The target is a PaaI family thioesterase from Streptomycetaceae. The site is a stretch of beta strands and an adjoining loop, where hydrophobic side chains lie beside charged and polar ones.

Target sequence: MTTAADDAAADETATDETAAVARVRETLERQALLTTLGVEVVEIARGRVVLDLPVRTEVTQQNGFVHAGAITTLADTAAGAAAQSLMPADRNVLSVEFKVNLLSPGVGERLRATATVVRAGRTITVVSAEVESVDGGARKPVALMQATMIAVDGR

The starting minibinder, 80 residues long: DDDDDEEVVDDAFDWLEWKIKNQYGLITGDEELSEDEAKYLANTVRIILAFFSEKQRKLLLKKLKKSKNKGIKQVVYFLN

Predicted structure:
């Protein structure tokens, strides 16, 4: 049941989210590595970003599984984007450190990284990212990442 | 300016307290770190300090050295 207060809050949130989405999308579009890998944006929201990596030969390792480096890039990029979505407009994001646990081989039609901010701050943002294989609606865990991001002066 | 520097530094300090309390102290419940955890966090702090101006670095180090938090004292020990 929607109330007037819910409508007002949704309107303000949608306006702020639109600006944050545009900034994050622009930053992702400027990353040539994502173009090289074929990374696709699925969702950009404040504190949450979803990216896909279509599985194709160019991102696989010698046994036909998606290379751990590609999985790591997908997760790190999603995490940075999620952090950036909560930063002031005049800030860029850099990775300080991350740990990735590879849970199972990257297979299927695509890999999907979902990044969610765990702790937001003026300077330090902590992000959790989960990577899943997606194949015909089925999802299986592939990797987990926690990343520490730092806000730096932009431009 | 000085106010912006303090806000930047305060957030990094709060992040360290948060990390110790919420991601390491959960096992022990008292914010004490293993030697490996303290070394790892010290390395992360060192990376963060590299992004700071000289003034911001001095401010953060001063706050860290004054802290009574067990985990922060352990991290400070390894920041040489």

All structures and outcomes here come from comparing computed models, and none is measured. Each trial mutates the template, meaning the best design so far, and mutations carry forward only when they improve on it.

## Trial 1: Two glutamates

How does predicted affinity change with D4E+Q23E?

Result: It holds steady. On the binder's first helix, E4 keeps the salt bridge to target R122, and E23 keeps the hydrogen bond to target Q146. Glutamate seems able to do both jobs.

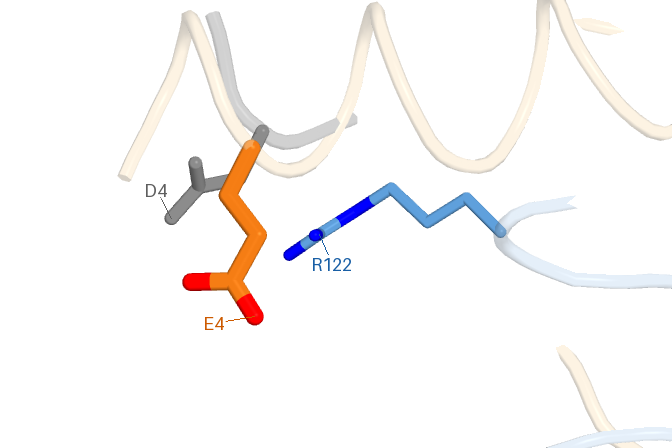
D4E beside target R122, with the old side chain gray, the new one orange and the target blue. Dashes in these pictures mark polar contacts in a single prediction; the text follows the consensus of the predictions, so the two can differ.

## Trial 2: Tyrosine at 11

Where does D11Y+A12M+Q23T+T44N stand against the template?

Result: Far behind in predicted binding, with no reliable placement. Binder D11 had formed a salt bridge with target R119 and hydrogen bonds to the backbone of target R122, T123 and I124. A bulky, neutral tyrosine probably cannot substitute, though the other mutations may contribute.

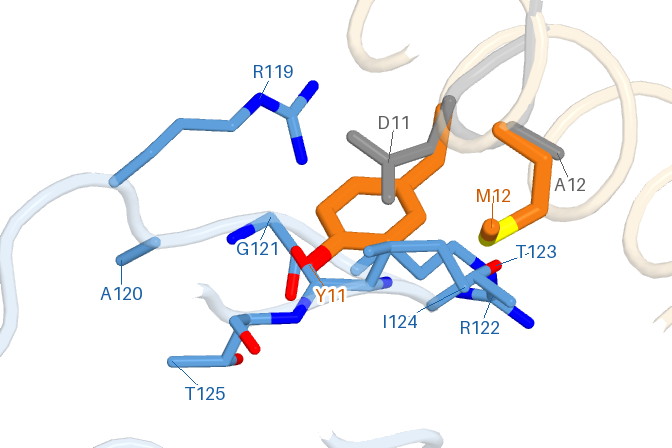
D11Y+A12M laid onto the template's pose, beside target R119 through T125.

## Trial 3: Changes across three helices

Would K19M+T44A+F51Y+K73Q bind better or worse than the template?

Result: Better, by prediction, and it becomes the template. On the second helix, Y51 packs against target L94, I150 and V152, as phenylalanine did. M19 now grazes target T148, binder W15 gains a hydrogen bond to that threonine, and binder W18 gains packing on target Q146, while some contacts with target R119 and T123 go.

Removing the lysine's charge may help the tryptophans settle, but no mutation is tested alone. A44 only brushes the target, and Q73 makes no lasting contact.

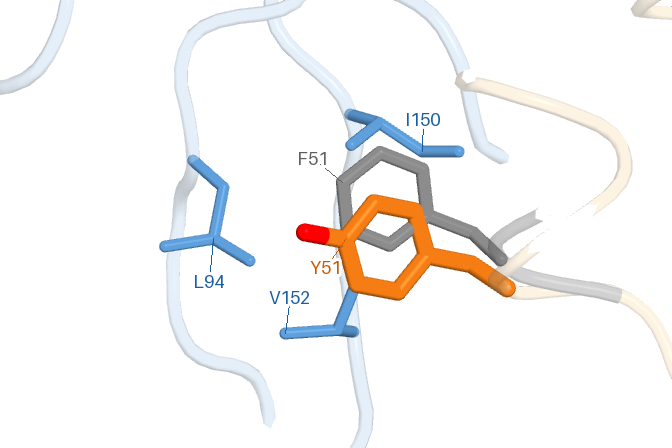
F51Y beside target L94, I150 and V152.

## Trial 4: Polar groups at 48 and 51

True or false: D14E+Q23M+I48T+Y51E binds about as well as the template?

Result: False; predicted binding is far worse, with no convincing pose. Binder I48 and Y51 had covered target L94, V96, I124, I150 and V152. Threonine and charged glutamate are likely poor partners for this greasy patch.

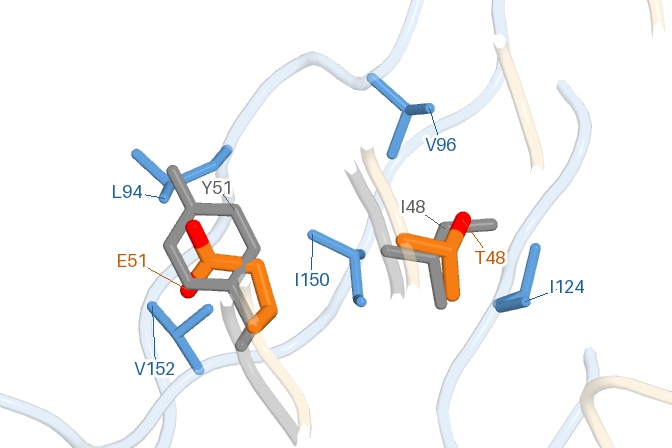
I48T+Y51E with target L94, V96, I124, I150 and V152.

## Trial 5: Along the first helix

Is V8D+D11Y+A12I+M19H beneficial for binding?

Result: No, it is predicted to be very detrimental, leaving the binder's position uncertain. Binder V8, A12 and M19 had made only glancing contacts, so suspicion falls on losing D11 and its hydrogen bonds to the target loop.

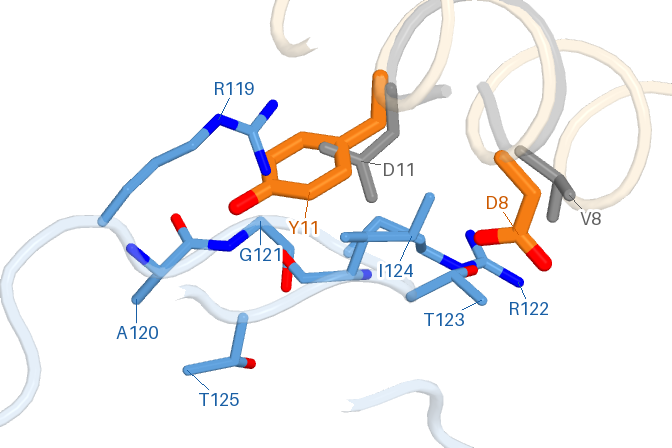
V8D+D11Y overlaid on the template's pose, near target R119 through T125.

## Trial 6: Four ring-bearing residues

Is D11Y+Q23H+I48P+Y51F better than, worse than or the same as the template?

Result: Far worse in the model, which finds no dependable pose. Besides removing the D11 carboxylate, this variant puts proline in the second helix, possibly distorting it where I48 had rested against target V96, I124 and I150.

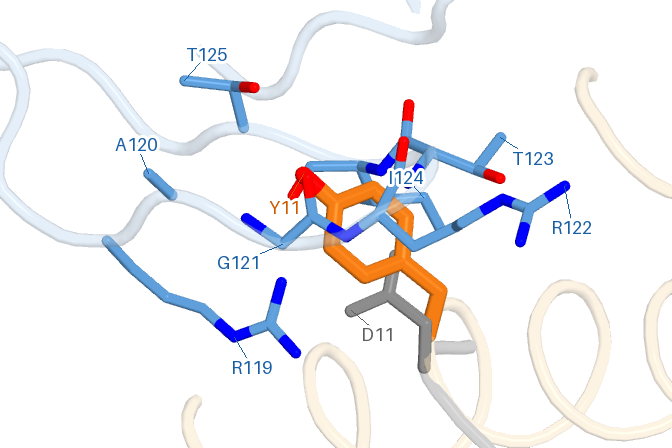
D11Y placed on the template's pose, alongside target R119 through T125.

## Trial 7: Leucine and alanine

What does M19L+Y40A do to predicted affinity?

Result: It falls. Binder Y40 had packed against target E97 and hydrogen-bonded to it and to the backbone of target F98; the much shorter alanine keeps none of this. L19 no longer grazes target T148, and the contacts that binder W15 and W18 gained in trial 3 disappear. Either mutation could be responsible.

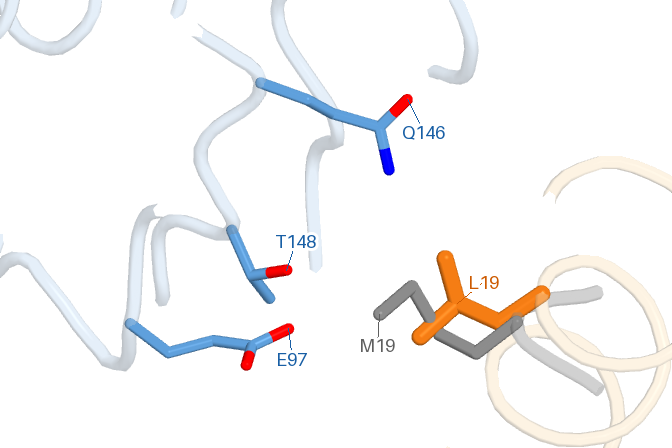
M19L near target E97, Q146 and T148.

## Trial 8: Two shorter side chains

Where does Q23T+L26V rank relative to the template?

Result: Ahead in predicted binding, so both mutations carry forward. T23 hydrogen-bonds to target Q146 as glutamine did, and binder loop position 26 has no stable target contact before or after. The contacts do not explain the gain.

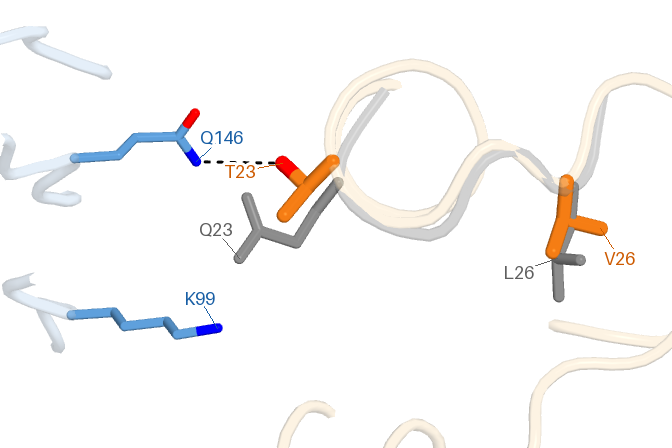
Q23T+L26V with target K99 and Q146.

## Trial 9: Rearranging aromatics

Would V8Y+W15D+M19Y+Y40F bind more or less tightly?

Result: Far less tightly, by prediction, and its placement is unclear. Binder W15 had lain against target I124 and T148, where a small, charged aspartate probably fits poorly. Y40F also removes the hydroxyl available to target E97.

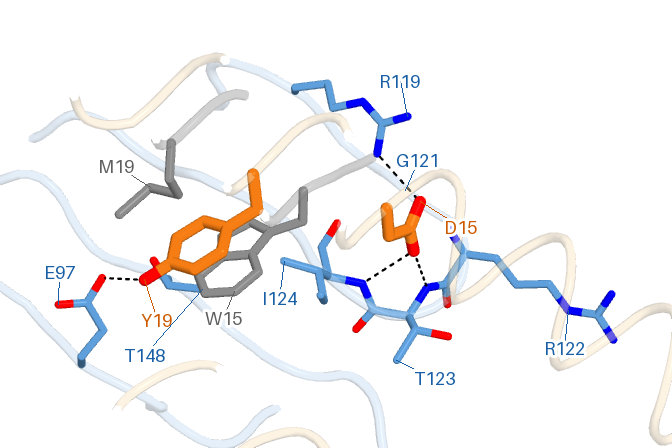
W15D+M19Y with target residues including E97, R119, I124 and T148.

## Trial 10: The first helix's acids

True or false: E7D+D11V+A12L+D14F leaves binding about the same?

Result: False; modelled binding is much weaker, with no settled pose. Binder E7 and D11 had paired with target R122 and R119, respectively, and D14 lay near the latter. Shortening one acid and making two hydrophobic plausibly leaves those arginines short of partners.

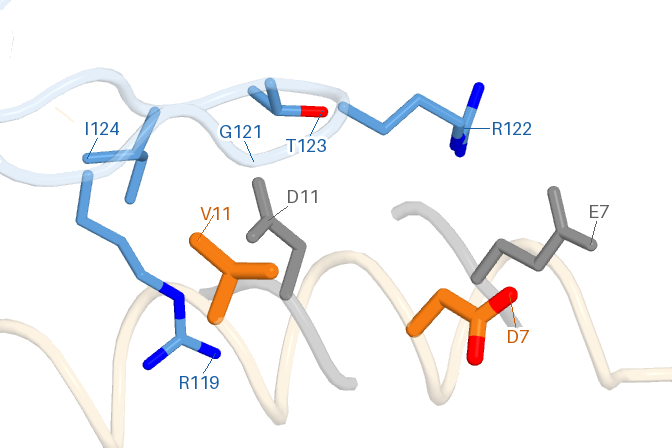
E7D+D11V beside target R119 and G121 through I124.

## Trial 11: Small hydroxyl groups

Does D11T+A12L+A44S+Y51F help engage the target?

Result: No, the predicted harm is large, and no trustworthy pose emerges. Threonine can form hydrogen bonds but lacks the charge D11 offered target R119. Polarity alone may be insufficient there, although the accompanying mutations cloud that reading.

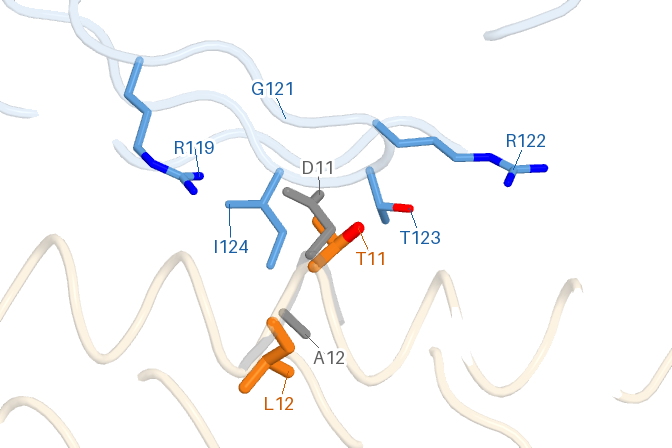
D11T+A12L near target R119 and G121 through I124.

## Trial 12: Rings facing an arginine

Is E7D+D11H+D14W+W18F better, worse or the same for binding?

Result: Far worse, by prediction. H11 hydrogen-bonds to the target backbone at G121 and I124 but loses the salt bridge to target R119. D7 loses hold of target R122, and the smaller F18 no longer reaches target V118 or R119. New packing by W14 on target R119 and V126 apparently cannot compensate.

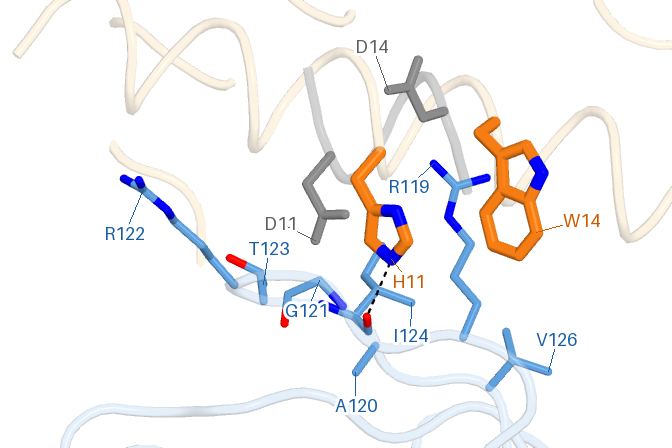
D11H+D14W with target R119 through I124, and V126.

## Trial 13: Four original residues

How does predicted affinity respond to M19K+T23Q+A44T+Y51F?

Result: It falls sharply. The restored residues make much the same contacts, but binder W15 loses its hydrogen bond to target T148, and binder I48 loses its packing on target I150. Contacts with target T123 return, suggesting a subtle shift toward the loop at the strands' expense.

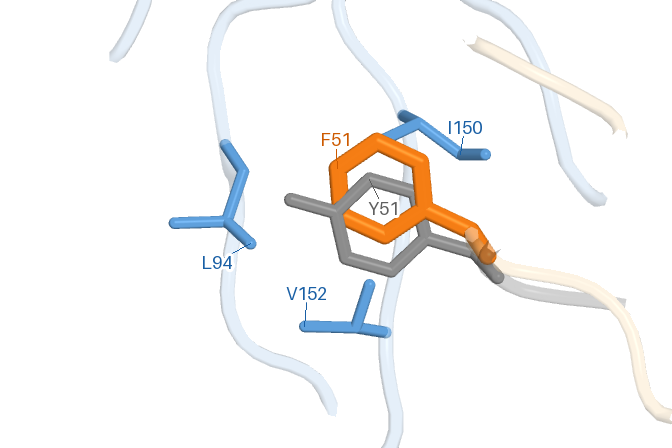
Y51F against target L94, I150 and V152.

## Trial 14: Amides at 18 and 19

Where does D4Y+W18Q+M19N+Y40F place against the template?

Result: Far behind in predicted affinity. Q18 hydrogen-bonds to target R119 but gives up tryptophan's broad packing across target V118, R119, V126 and Q146. Y4 loses the salt bridge to target R122, and F40 touches target E97 without hydrogen-bonding to it. The losses probably add up.

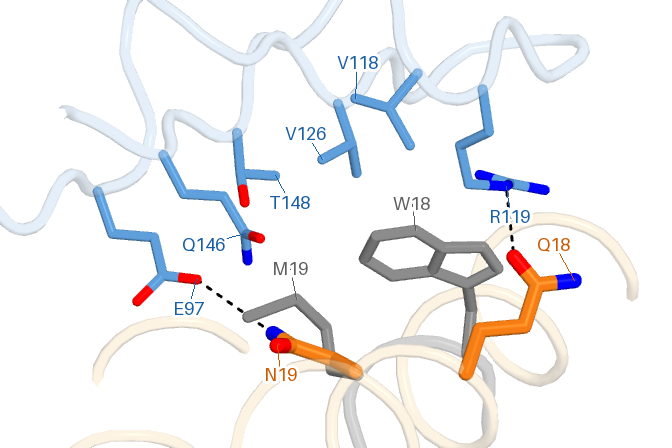
W18Q+M19N with target E97, V118, R119, V126, Q146 and T148.

## Trial 15: Longer acids

Would D4E+D30E bind better or worse?

Result: Neither; predicted binding is about the same. E4 retains the salt bridge to target R122 and adds some packing, while binder loop position 30 still makes no regular contact. As in trial 1, either acid seems to serve at position 4.

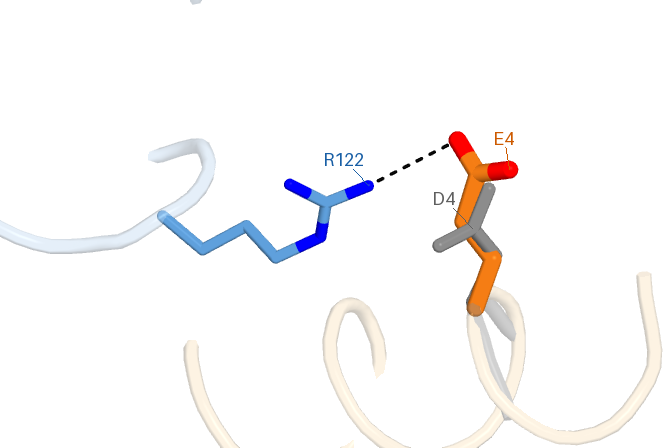
D4E next to target R122.

## Trial 16: Moving charge between helices

True or false: D11Y+D14H+I48V+Y51E matches the template?

Result: False; expected binding is far weaker, and the model cannot place it reliably. Acids leave the neighborhood of target R119, while one replaces the ring that covered target L94, I150 and V152. Both regions probably end up mismatched.

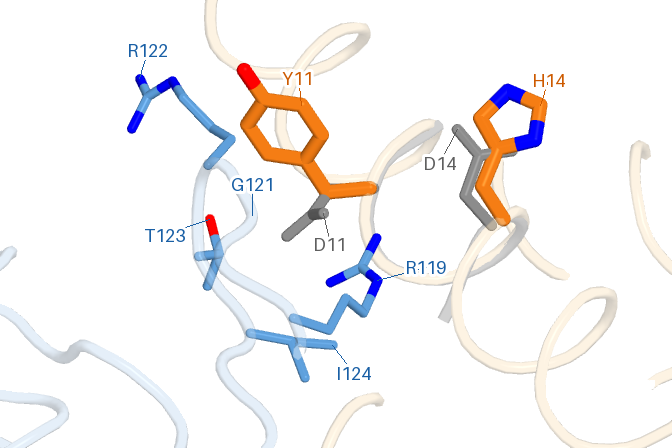
D11Y+D14H superimposed on the template's pose, near target R119 and G121 through I124.

## Trial 17: Alanine at 23, proline at 48

Can D4E+A12I+T23A+I48P be considered beneficial?

Result: No, it is computed to be strongly detrimental. P48 keeps contact with target I150 but loses target V96 and I124, and may strain its helix. A23 cannot keep the hydrogen bond to target Q146. These losses seem to outweigh I12's new packing on target I124.

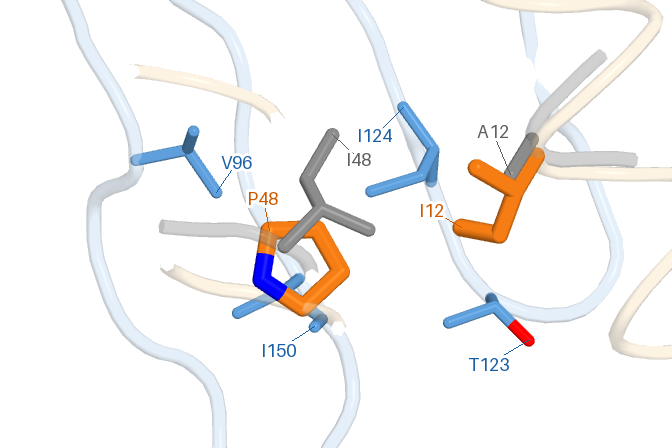
A12I+I48P with target V96, T123, I124 and I150.

## Trial 18: Glutamate at 40

Is D14G+W15M+Y40E+A44V better, worse or no different?

Result: Far worse in predicted binding. E40 puts a negative charge beside target E97, likely repelling it, and M15 loses tryptophan's contacts with target T148. Binder D11 also loses its salt bridge to target R119, perhaps because glycine loosens the first helix. Binder Y24 and V44 engage target E97, apparently too little to compensate.

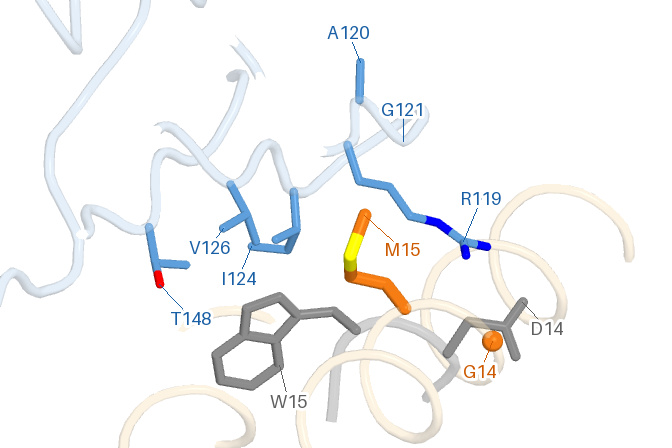
D14G+W15M with target residues including R119, I124, V126 and T148.

## What this target wants

The best design combines trials 3 and 8 to give K19M+Q23T+L26V+T44A+F51Y+K73Q. It is predicted to bind far better than the start, with a confidently modelled interface.

Final sequence: DDDDDEEVVDDAFDWLEWMIKNTYGVITGDEELSEDEAKYLANAVRIILAYFSEKQRKLLLKKLKKSKNKGIQQVVYFLN

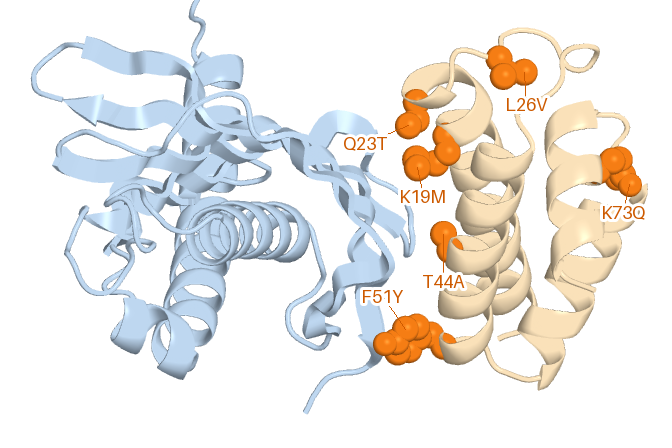
The final complex, with the target pale blue, the binder pale orange and side chains that differ from the start as orange spheres.

The predictions favor acids on the binder's first helix: aspartate or glutamate at 4 and glutamate at 7 for target R122, and aspartate at 11 for target R119 and the loop backbone. Further along, they favor tryptophans at 15 and 18 to cover the strands, and a hydrogen-bonding residue at 23 for target Q146. M19, T23 and V26 belong to the preferred combination, though none is tested alone.

On the second helix, the models prefer tyrosine at 40 for target E97, a small alanine at 44, and I47, I48 and an aromatic ring at 51 over the hydrophobic patch around target V96 and I150. They disfavor replacing D11, shrinking the tryptophans, putting proline at 48, or presenting acids to target E97 or the hydrophobic patch. Each of these cautions is inferred from mutations made in combination.